Shaping a minibinder against a CHRD domain

The binder covered a patch of strands and loops on a CHRD domain-containing protein from Gemmatimonadota. Methionine and leucine side chains gave the patch a greasy middle, with charged residues around the rim and a glycine-rich loop exposing its backbone at one side. Nothing here was measured in an experiment, and all structures and binding effects are computational predictions.

Target sequence: MKTTVVLSLGVALTLAAGRHVAWDGMVMGVGGSKLRGEVEMVAGKTPGTTAVEVSFARDAAGAIRPWHVHVGSCAKGGPVLGAASAYPVLRVDGKGAAGGKATLRLALPDSGSFYVNVHESSSAMAKIVACGDLLLEE

Starting binder, 65 residues: SLRERKRAVYKYMNELLAIRDELDAGTASPARKRELRREAEKTARKLRRRGFVPLIAADIEELLQ

Predicted starting complex, target first:
């Protein structure tokens, strides 16, 4: 008895082997927070834009967290990258997880220093519950 | 290379995260805490040499007190 295995040929989408720029980093809780997650910054779908995506877990269920990518580093600080209004607040779900996206009206940077902050709340912007430096990926 | 630097930074950040997690569990003996302090300081120095100041190191110091 021979078993015939039918192999389904899926379309393998191979990303181009050429150079592409991306930034990504670990988001780590600070000041007693156990929050952890990741951030990614890549070229947006529209030319001249940048797409940012953040996700994390182990946060306080129901918290509302403002967040931004900044120029600089977690240690030194710096201005928000793009418009602050491009970053919708994050809503932490019942399991302590959140995620969000921002589209910035600037081309993806190919050099420099960037980091992401997650703030305590809209009324306590100076308190940072998490930070993550972005690292260039090629 | 950028890939090698990024791999090293992620490795060291994960080492600090593991140290914080062990300290958060509350089970480390005083001798184990001294070992973890030494490892955290060594790892933080490696990150600083690569241009990264790990803010998690302050949380680790708080847990060691």
């Amino acid at each position: 008895m021979k078993t015939t295995v039918v192999l389904s040929l899926g379309v393998a989408l191979t990303l181009a082997a050429g150079r592409h720029v991306a930034w990504d980093g670990m988001v780590m809780g600070v000041g007693g927070s156990k929050l952890r997650g990741e951030v990614e910054m890549v070229a947006g779908k529209t030319p001249g834009t940048t797409a940012v995506e953040v996700s994390f877990a182990r946060d306080a269920a129901g918290a509302i967290r403002p967040w931004h990518v900044h120029v600089g580093s977690c240690a030194k600080g710096g201005p928000v990258l793009g418009a602050a209004s491009a970053y919708p607040v994050l809503r932490v779900d019942g399991k302590g997880a959140a995620g969000g996206k921002a589209t910035l009206r600037l081309a993806l940077p190919d050099s420099g220093s960037f980091y992401v902050n997650v703030h305590e709340s809209s009324s306590a912007m100076a308190k940072i519950v998490a930070c993550g430096d972005l690292l260039l990926e090629e | 290379s950028l890939r090698e630097r990024k791999r090293a930074v992620y490795k060291y950040m994960n080492e600090l995260l593991a140290i914080r997690d062990e300290l958060d569990a509350g089970t480390a003996s005083p001798a184990r805490k001294r070992e973890l302090r030494r490892e955290a300081e060594k790892t933080a120095r490696k990150l600083r040499r690569r241009g990264f100041v790990p803010l998690i190191a302050a949380d680790i110091e708080e847990l060691l007190q």

The binder's first helix lay across the strands, with Val9, Tyr10, Met13 and Leu17 covering target Leu135, Met26 and Met28. Its loop residues Phe52 and Val53 and its third helix supplied the rest of the interface. Both chains had an Asp24, so I will specify which is meant. Each trial altered the best design so far, the current lead, and was compared with it.

Trial 1 combined the replacements D24E and F52Y, and the predicted hold on the target was looser than the current lead's. Binder Asp24 had rested against target Lys34, and the longer glutamate formed a salt bridge with it. Binder Asn14 also gained a hydrogen bond to target Arg36. At position 52, however, tyrosine kept phenylalanine's contact with target Asp133 and lost the one with Leu135. That lost hydrophobic packing may have outweighed the polar gains, though neither replacement was tried alone.

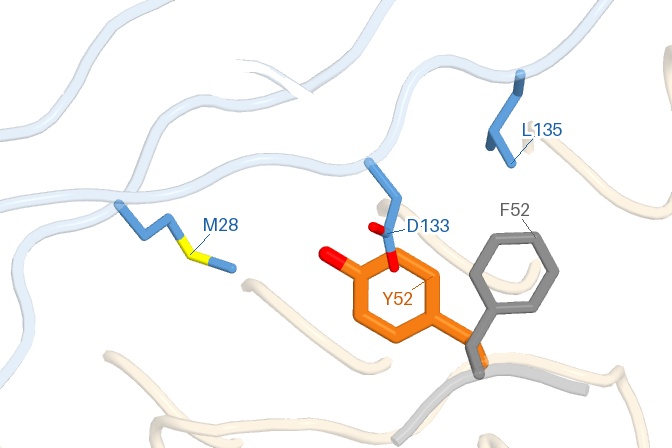
F52Y near target Met28, Asp133 and Leu135, with the old side chain in gray, the new one in orange and target residues in blue. Dashes in these pictures mark polar contacts in a single prediction; the description keeps to bonds found in a majority of the models.

Trial 2, L2E, came out with about the same computed affinity. Binder Leu2 had lain against target Leu136 and Glu138, whereas glutamate only grazed Leu136. Packing at this end of the helix apparently contributed little, and the current lead stayed.

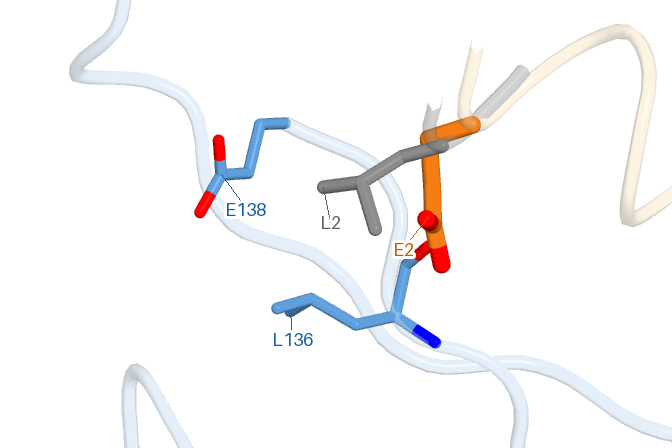
L2E beside target Leu136 and Glu138.

Trial 3 made D59T, and predicted affinity fell. Binder Asp59 had sat against target Val30 and hydrogen bonded to the backbone of Gly31 and Gly32. A carboxylate suits exposed backbone NH groups, which the shorter, neutral threonine may have struggled to engage. The variant could not be placed reliably, so this explanation rests on the old contacts.

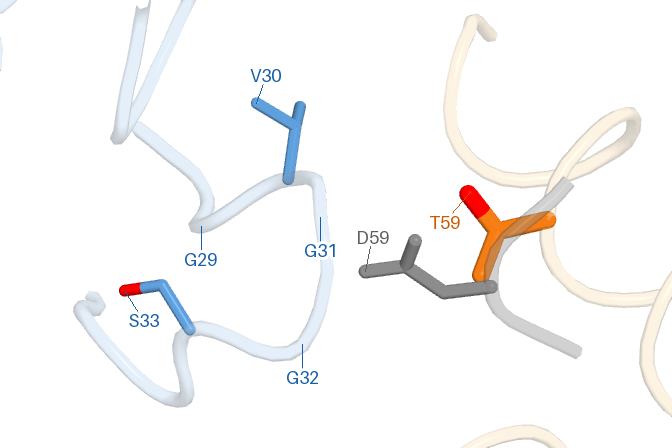
D59T at the target stretch from Gly29 to Ser33.

Trial 4 paired Y10S with F52Y and was predicted to be a far poorer binder. Binder Tyr10 had hydrogen bonded to target Asp24 and the Gly25 backbone while covering Gly25, Met26 and Leu135. Serine retains a hydroxyl but has little of that reach or bulk. With Phe52 changed too and no dependable model of the complex, the blame could not be divided.

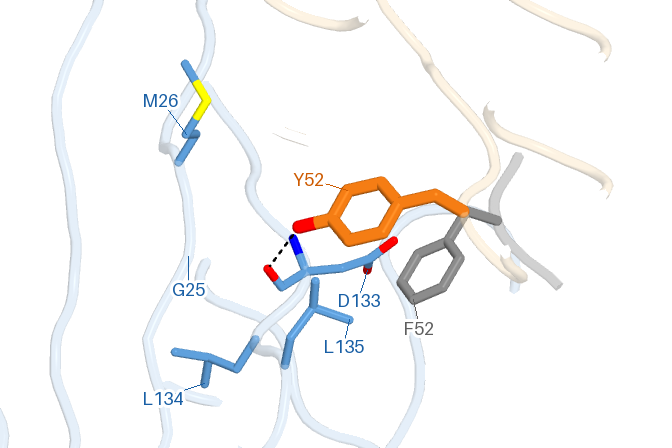
F52Y with target Gly25, Met26, Asp133, Leu134 and Leu135.

Trial 5 introduced K6F and D24Q, and was expected to bind much worse than the current lead. Binder Lys6 had formed salt bridges with target Asp24 and Glu137 and leaned on Leu135. Phenylalanine cannot pair with those acids, and glutamine removed the binder's negative charge near target Lys34. Either could have hurt, and the variant's position on the target was uncertain.

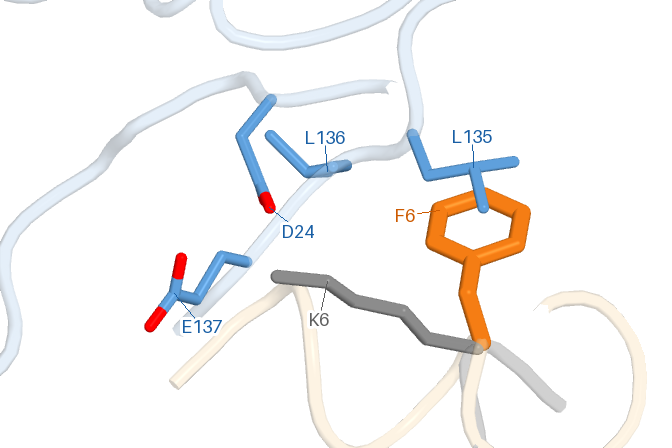
K6F, with the variant laid onto the earlier design's pose, near target Asp24, Leu135, Leu136 and Glu137.

In trial 6, bearing V9Y and V53T, the binder was predicted to bind more strongly. Binder Val9 had touched only target Leu135, while tyrosine reached Met26 as well. Thr53, about the size of valine, stayed against target Ala75. Meanwhile binder Tyr10 lost contact with Leu135, and Phe52 with Asp133. Wider coverage by the new ring was one possible reason for the gain, but the threonine could equally have contributed. Both replacements went into the current lead.

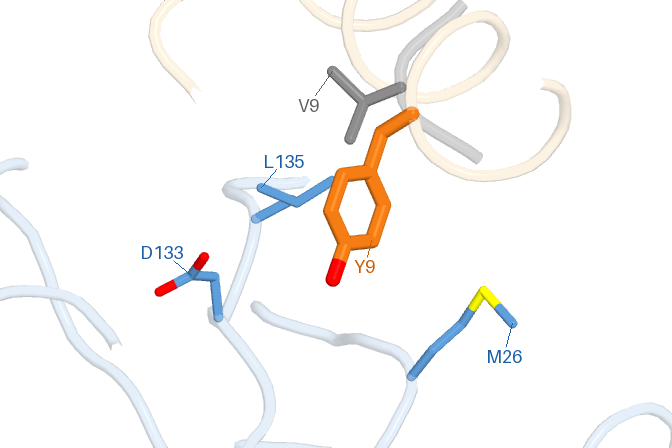
V9Y near target Met26, Asp133 and Leu135.

Trial 7 tried D21F with D24P, and the modelled grip was far looser. In the current lead, binder Asp21 paired with target Arg36 and binder Asp24 with Lys34. Both acids were removed, and proline, lacking a backbone NH, may also have disturbed the helix. No trustworthy pose emerged to distinguish these effects.

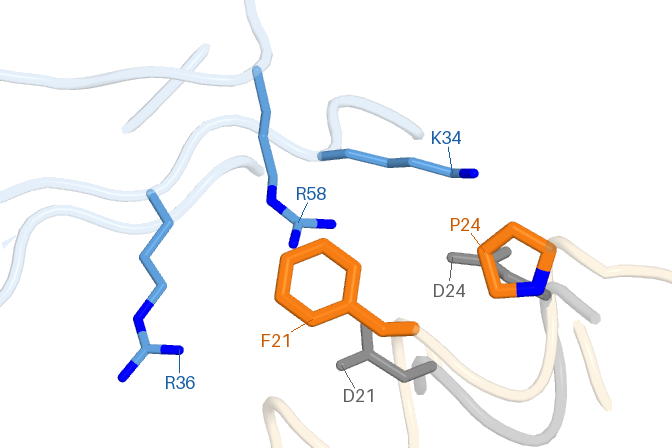
D21F and D24P with target Lys34, Arg36 and Arg58.

Trial 8 repeated D59T on the current lead, and the calculation showed a loss in affinity. Aspartate had packed against target Val30 and hydrogen bonded to the Gly31 backbone, while threonine merely brushed both. This supported the idea that the loop needed aspartate's reach and hydrogen bonding.

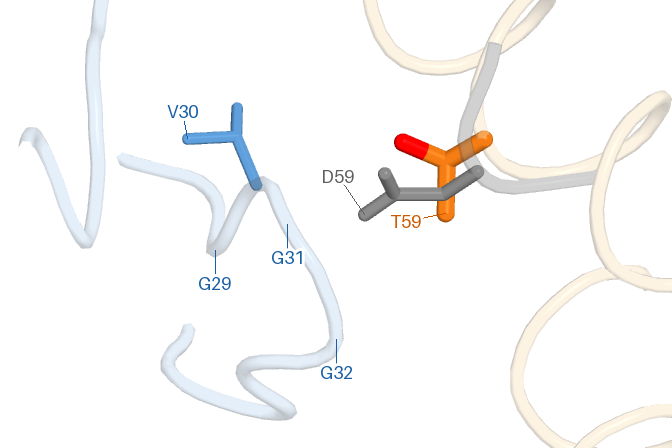
D59T next to target Gly29, Val30, Gly31 and Gly32.

Trial 9, R5K, left predicted affinity roughly level. Binder Arg5 had only skimmed target Leu135, and lysine made no lasting contact. Binder Tyr9 also came off target Met26 at no evident cost, casting some doubt on the value of that contact. The replacement was not kept.

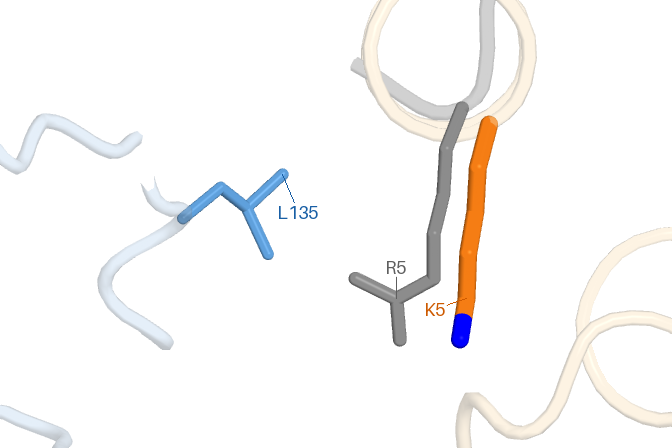
R5K near target Leu135.

Trial 10, L17Y, gave a likely poorer binder by prediction. Binder Leu17 had fitted against target Met28 and Arg36, but tyrosine held only Met28, and neighbouring binder Met13 lost its own contact with Met28. A hydrogen bond gained between binder Asn14 and target Arg36 did not rescue it. The ring was probably too bulky to share this space well.

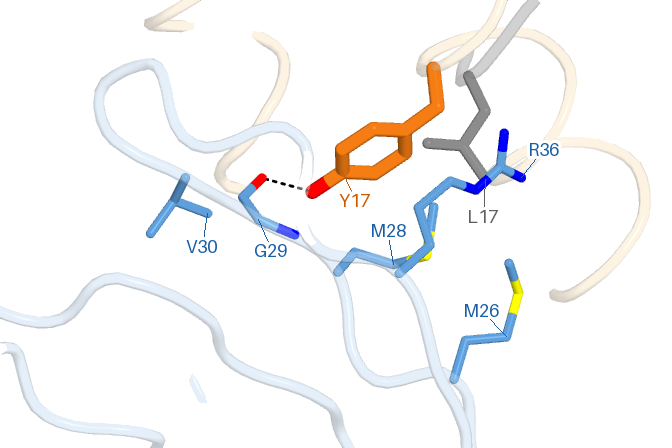
L17Y among target Met26, Met28, Gly29, Val30 and Arg36.

Trial 11 brought in L17V and D24S, and was expected to bind worse than the current lead. Valine preserved leucine's contacts with target Met28 and Arg36, but serine gave up the salt bridge to Lys34 and scarcely reached it. Binder Asp21 lost its pairing with Arg36, and binder Arg20 came close to the like-charged target Arg58, although Asn14 again bonded to Arg36. Poorer electrostatics was a plausible cause, and valine's own effect remained unknown.

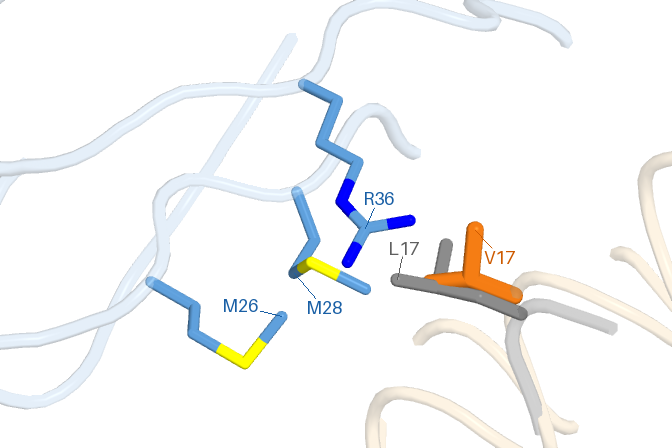
L17V with target Met26, Met28 and Arg36.

In trial 12, carrying D24W, the binder was computed to bind more strongly. Binder Asp24 had engaged only target Lys34, through packing and a salt bridge. Tryptophan surrendered the charge pair but spread across Gly32, Ser33 and Lys34. A broad, flat ring can lie on a loop's backbone and a lysine's hydrocarbon stem, and that coverage seemed worth more than the salt bridge. Trp24 joined the current lead.

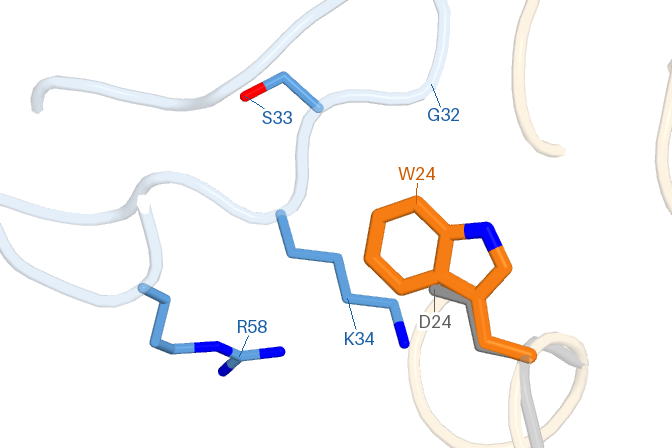
D24W with target Gly32, Ser33, Lys34 and Arg58.

Trial 13 made R50Y, and the predicted hold was firmer. Neither arginine nor tyrosine at this position in the binder's second helix kept steady contact with the target, so the contacts did not explain the gain. An effect on the binder's own fold or charge was conceivable. Tyr50 was carried forward.

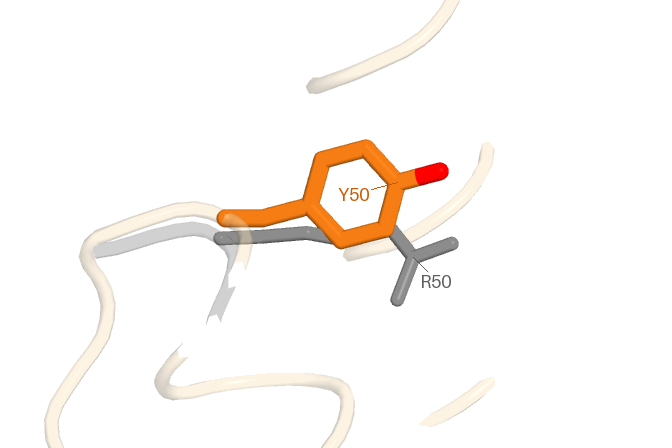
R50Y, with no target residue close enough to be drawn.

Trial 14 combined K6R and W24Y, for a computed loss in affinity. Arginine kept lysine's salt bridges to target Asp24 and Glu137 and its contact with Leu135, and added packing against Glu137. Tyrosine at binder position 24 held Lys34 but no longer covered Gly32 or Ser33. The smaller ring was the likelier culprit, though the pair was not separated.

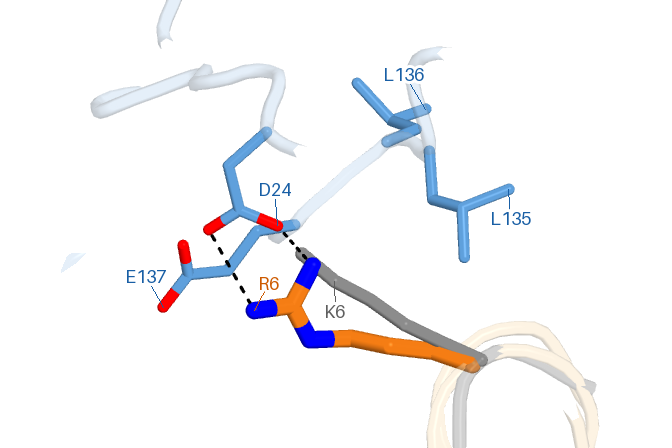
K6R beside target Asp24, Leu135, Leu136 and Glu137.

Trial 15, L17F, lowered predicted affinity. Phenylalanine touched target Met28 and Arg36 as leucine had, but binder Met13 came off target Met26 and binder Leu55 came off Val30. As with tyrosine, a ring here seemed to disrupt other packing, which suggested that size was the problem even without a hydroxyl.

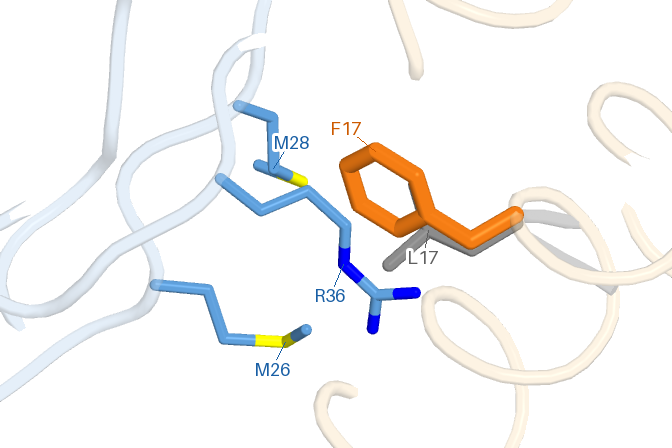
L17F near target Met26, Met28 and Arg36.

Trial 16 paired F52Y with I56E, and the prediction was for a far poorer binder. Binder Phe52 had packed against target Leu135, while tyrosine only grazed it and Asp133. Binder Ile56 had lightly touched target Met28, Gly29 and Val30, and glutamate pressed against Met28. Elsewhere binder Leu2 gained contact with target Leu136, and Tyr10 lost its packing on Gly25. Putting an unpaired charge against methionine was probably costly, on top of any penalty from Tyr52.

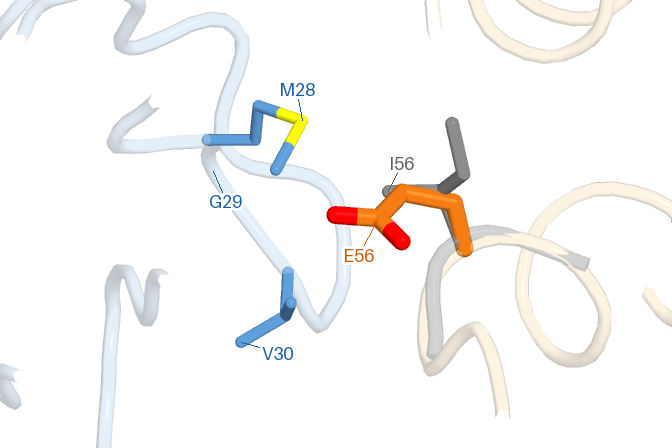
I56E by target Met28, Gly29 and Val30.

Trial 17 introduced D21S and L55S, and was expected to bind much worse than the current lead. Binder Asp21 had been paired with target Arg58 in this design, and Leu55 had covered Val30 and Cys74. Serines could supply neither the charge nor the hydrophobic bulk. The model gave no reliable placement, leaving their separate costs unresolved.

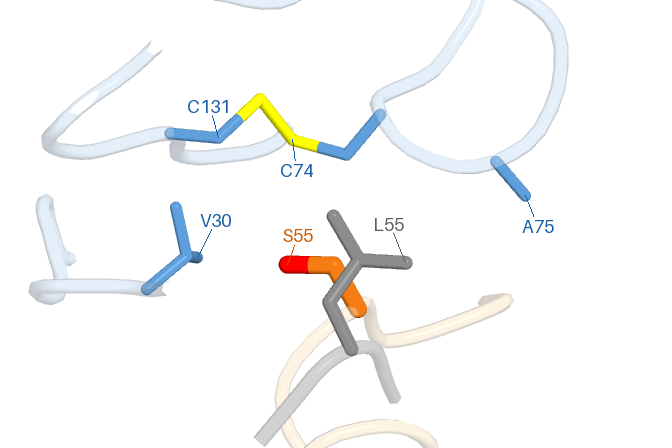
L55S with target Val30, Cys74, Ala75 and Cys131.

In trial 18, bearing Y9V and Y10K, the binder was predicted to bind more strongly. The restored Val9 touched target Leu135 without reaching Met26. Lys10 traded tyrosine's hydrogen bonds and Gly25 contact for a salt bridge to target Asp24, while its stem lay on Met26 and Leu135. Binder Leu2, Lys6 and Phe52 gained packing on target Leu136, Glu137 and Asp133 respectively, though Asp21 lost its link to Arg58. Lysine plausibly suited a spot where an acid bordered hydrophobic surface, but the gain belonged to the pair. Both were kept.

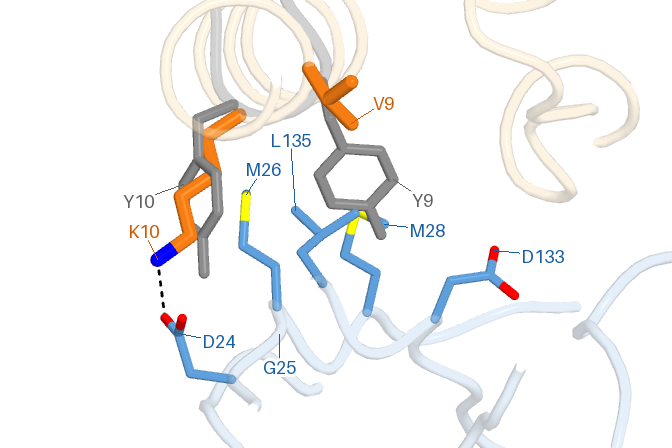
Y10K and Y9V with target Asp24, Gly25, Met26, Met28, Asp133 and Leu135.

Trial 19 tried R20T with W24V, and the modelled hold was far looser. Binder Arg20 had hydrogen bonded to the backbone of target Gly29, and Trp24 had covered Gly32 through Lys34. Two short, branched side chains probably could not reach these partners, although the complex was too uncertain to show their contacts.

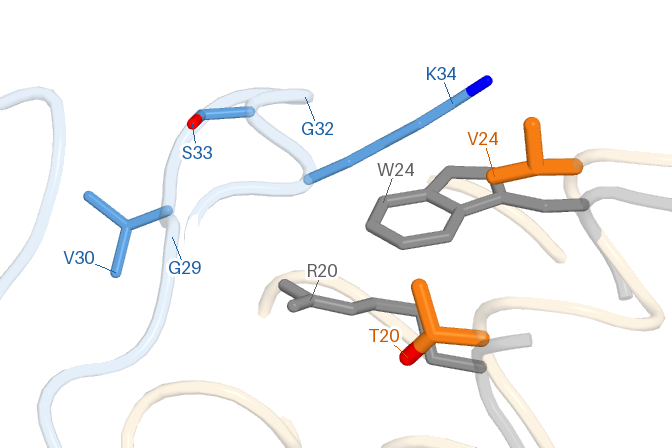
W24V and R20T near target Gly29, Val30, Gly32, Ser33 and Lys34.

The best design overall came from trial 18. It differed from the start by Y10K, D24W, R50Y and V53T, and was predicted to bind far better, with a confidently modelled interface.

Final binder: SLRERKRAVKKYMNELLAIRDELWAGTASPARKRELRREAEKTARKLRRYGFTPLIAADIEELLQ

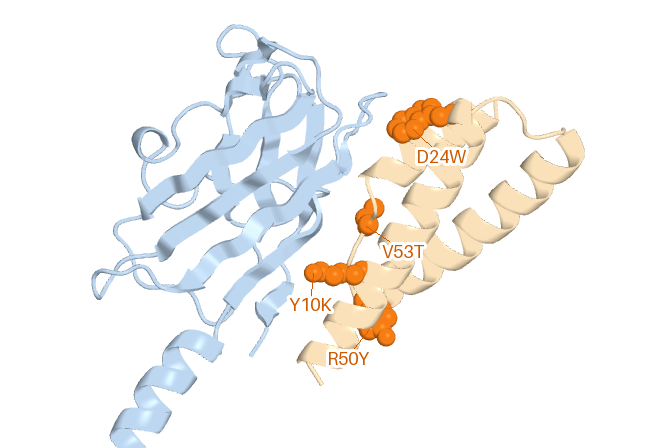
The whole final complex, with the target in pale blue, the binder in pale orange and the side chains that differ from the start as orange spheres.

For this target, the predictions favored a hydrophobic middle, with binder Val9, Met13, Leu17 and Phe52 over target Leu135, Met26 and Met28, and Leu55 and Ile56 toward Val30, Cys74 and Met28. At the rim they favored long, positive side chains at binder positions 6 and 10 facing the target's acids, and Asp21 near its arginines. Along the glycine-rich loop they favored Arg20 and Asp59 for backbone hydrogen bonds and a broad tryptophan at binder position 24. Tyr50 helped for no visible reason, Thr53 was never tested alone, and positions 2 and 5 tolerated the replacements tried.

The clearest things to avoid were aromatic rings at binder position 17 and threonine at 59. On weaker evidence from paired replacements, the predictions also disfavored tyrosine at 52, a charge at 56, loss of the charges at 6 and 21, and small side chains at 10, 20, 24 and 55.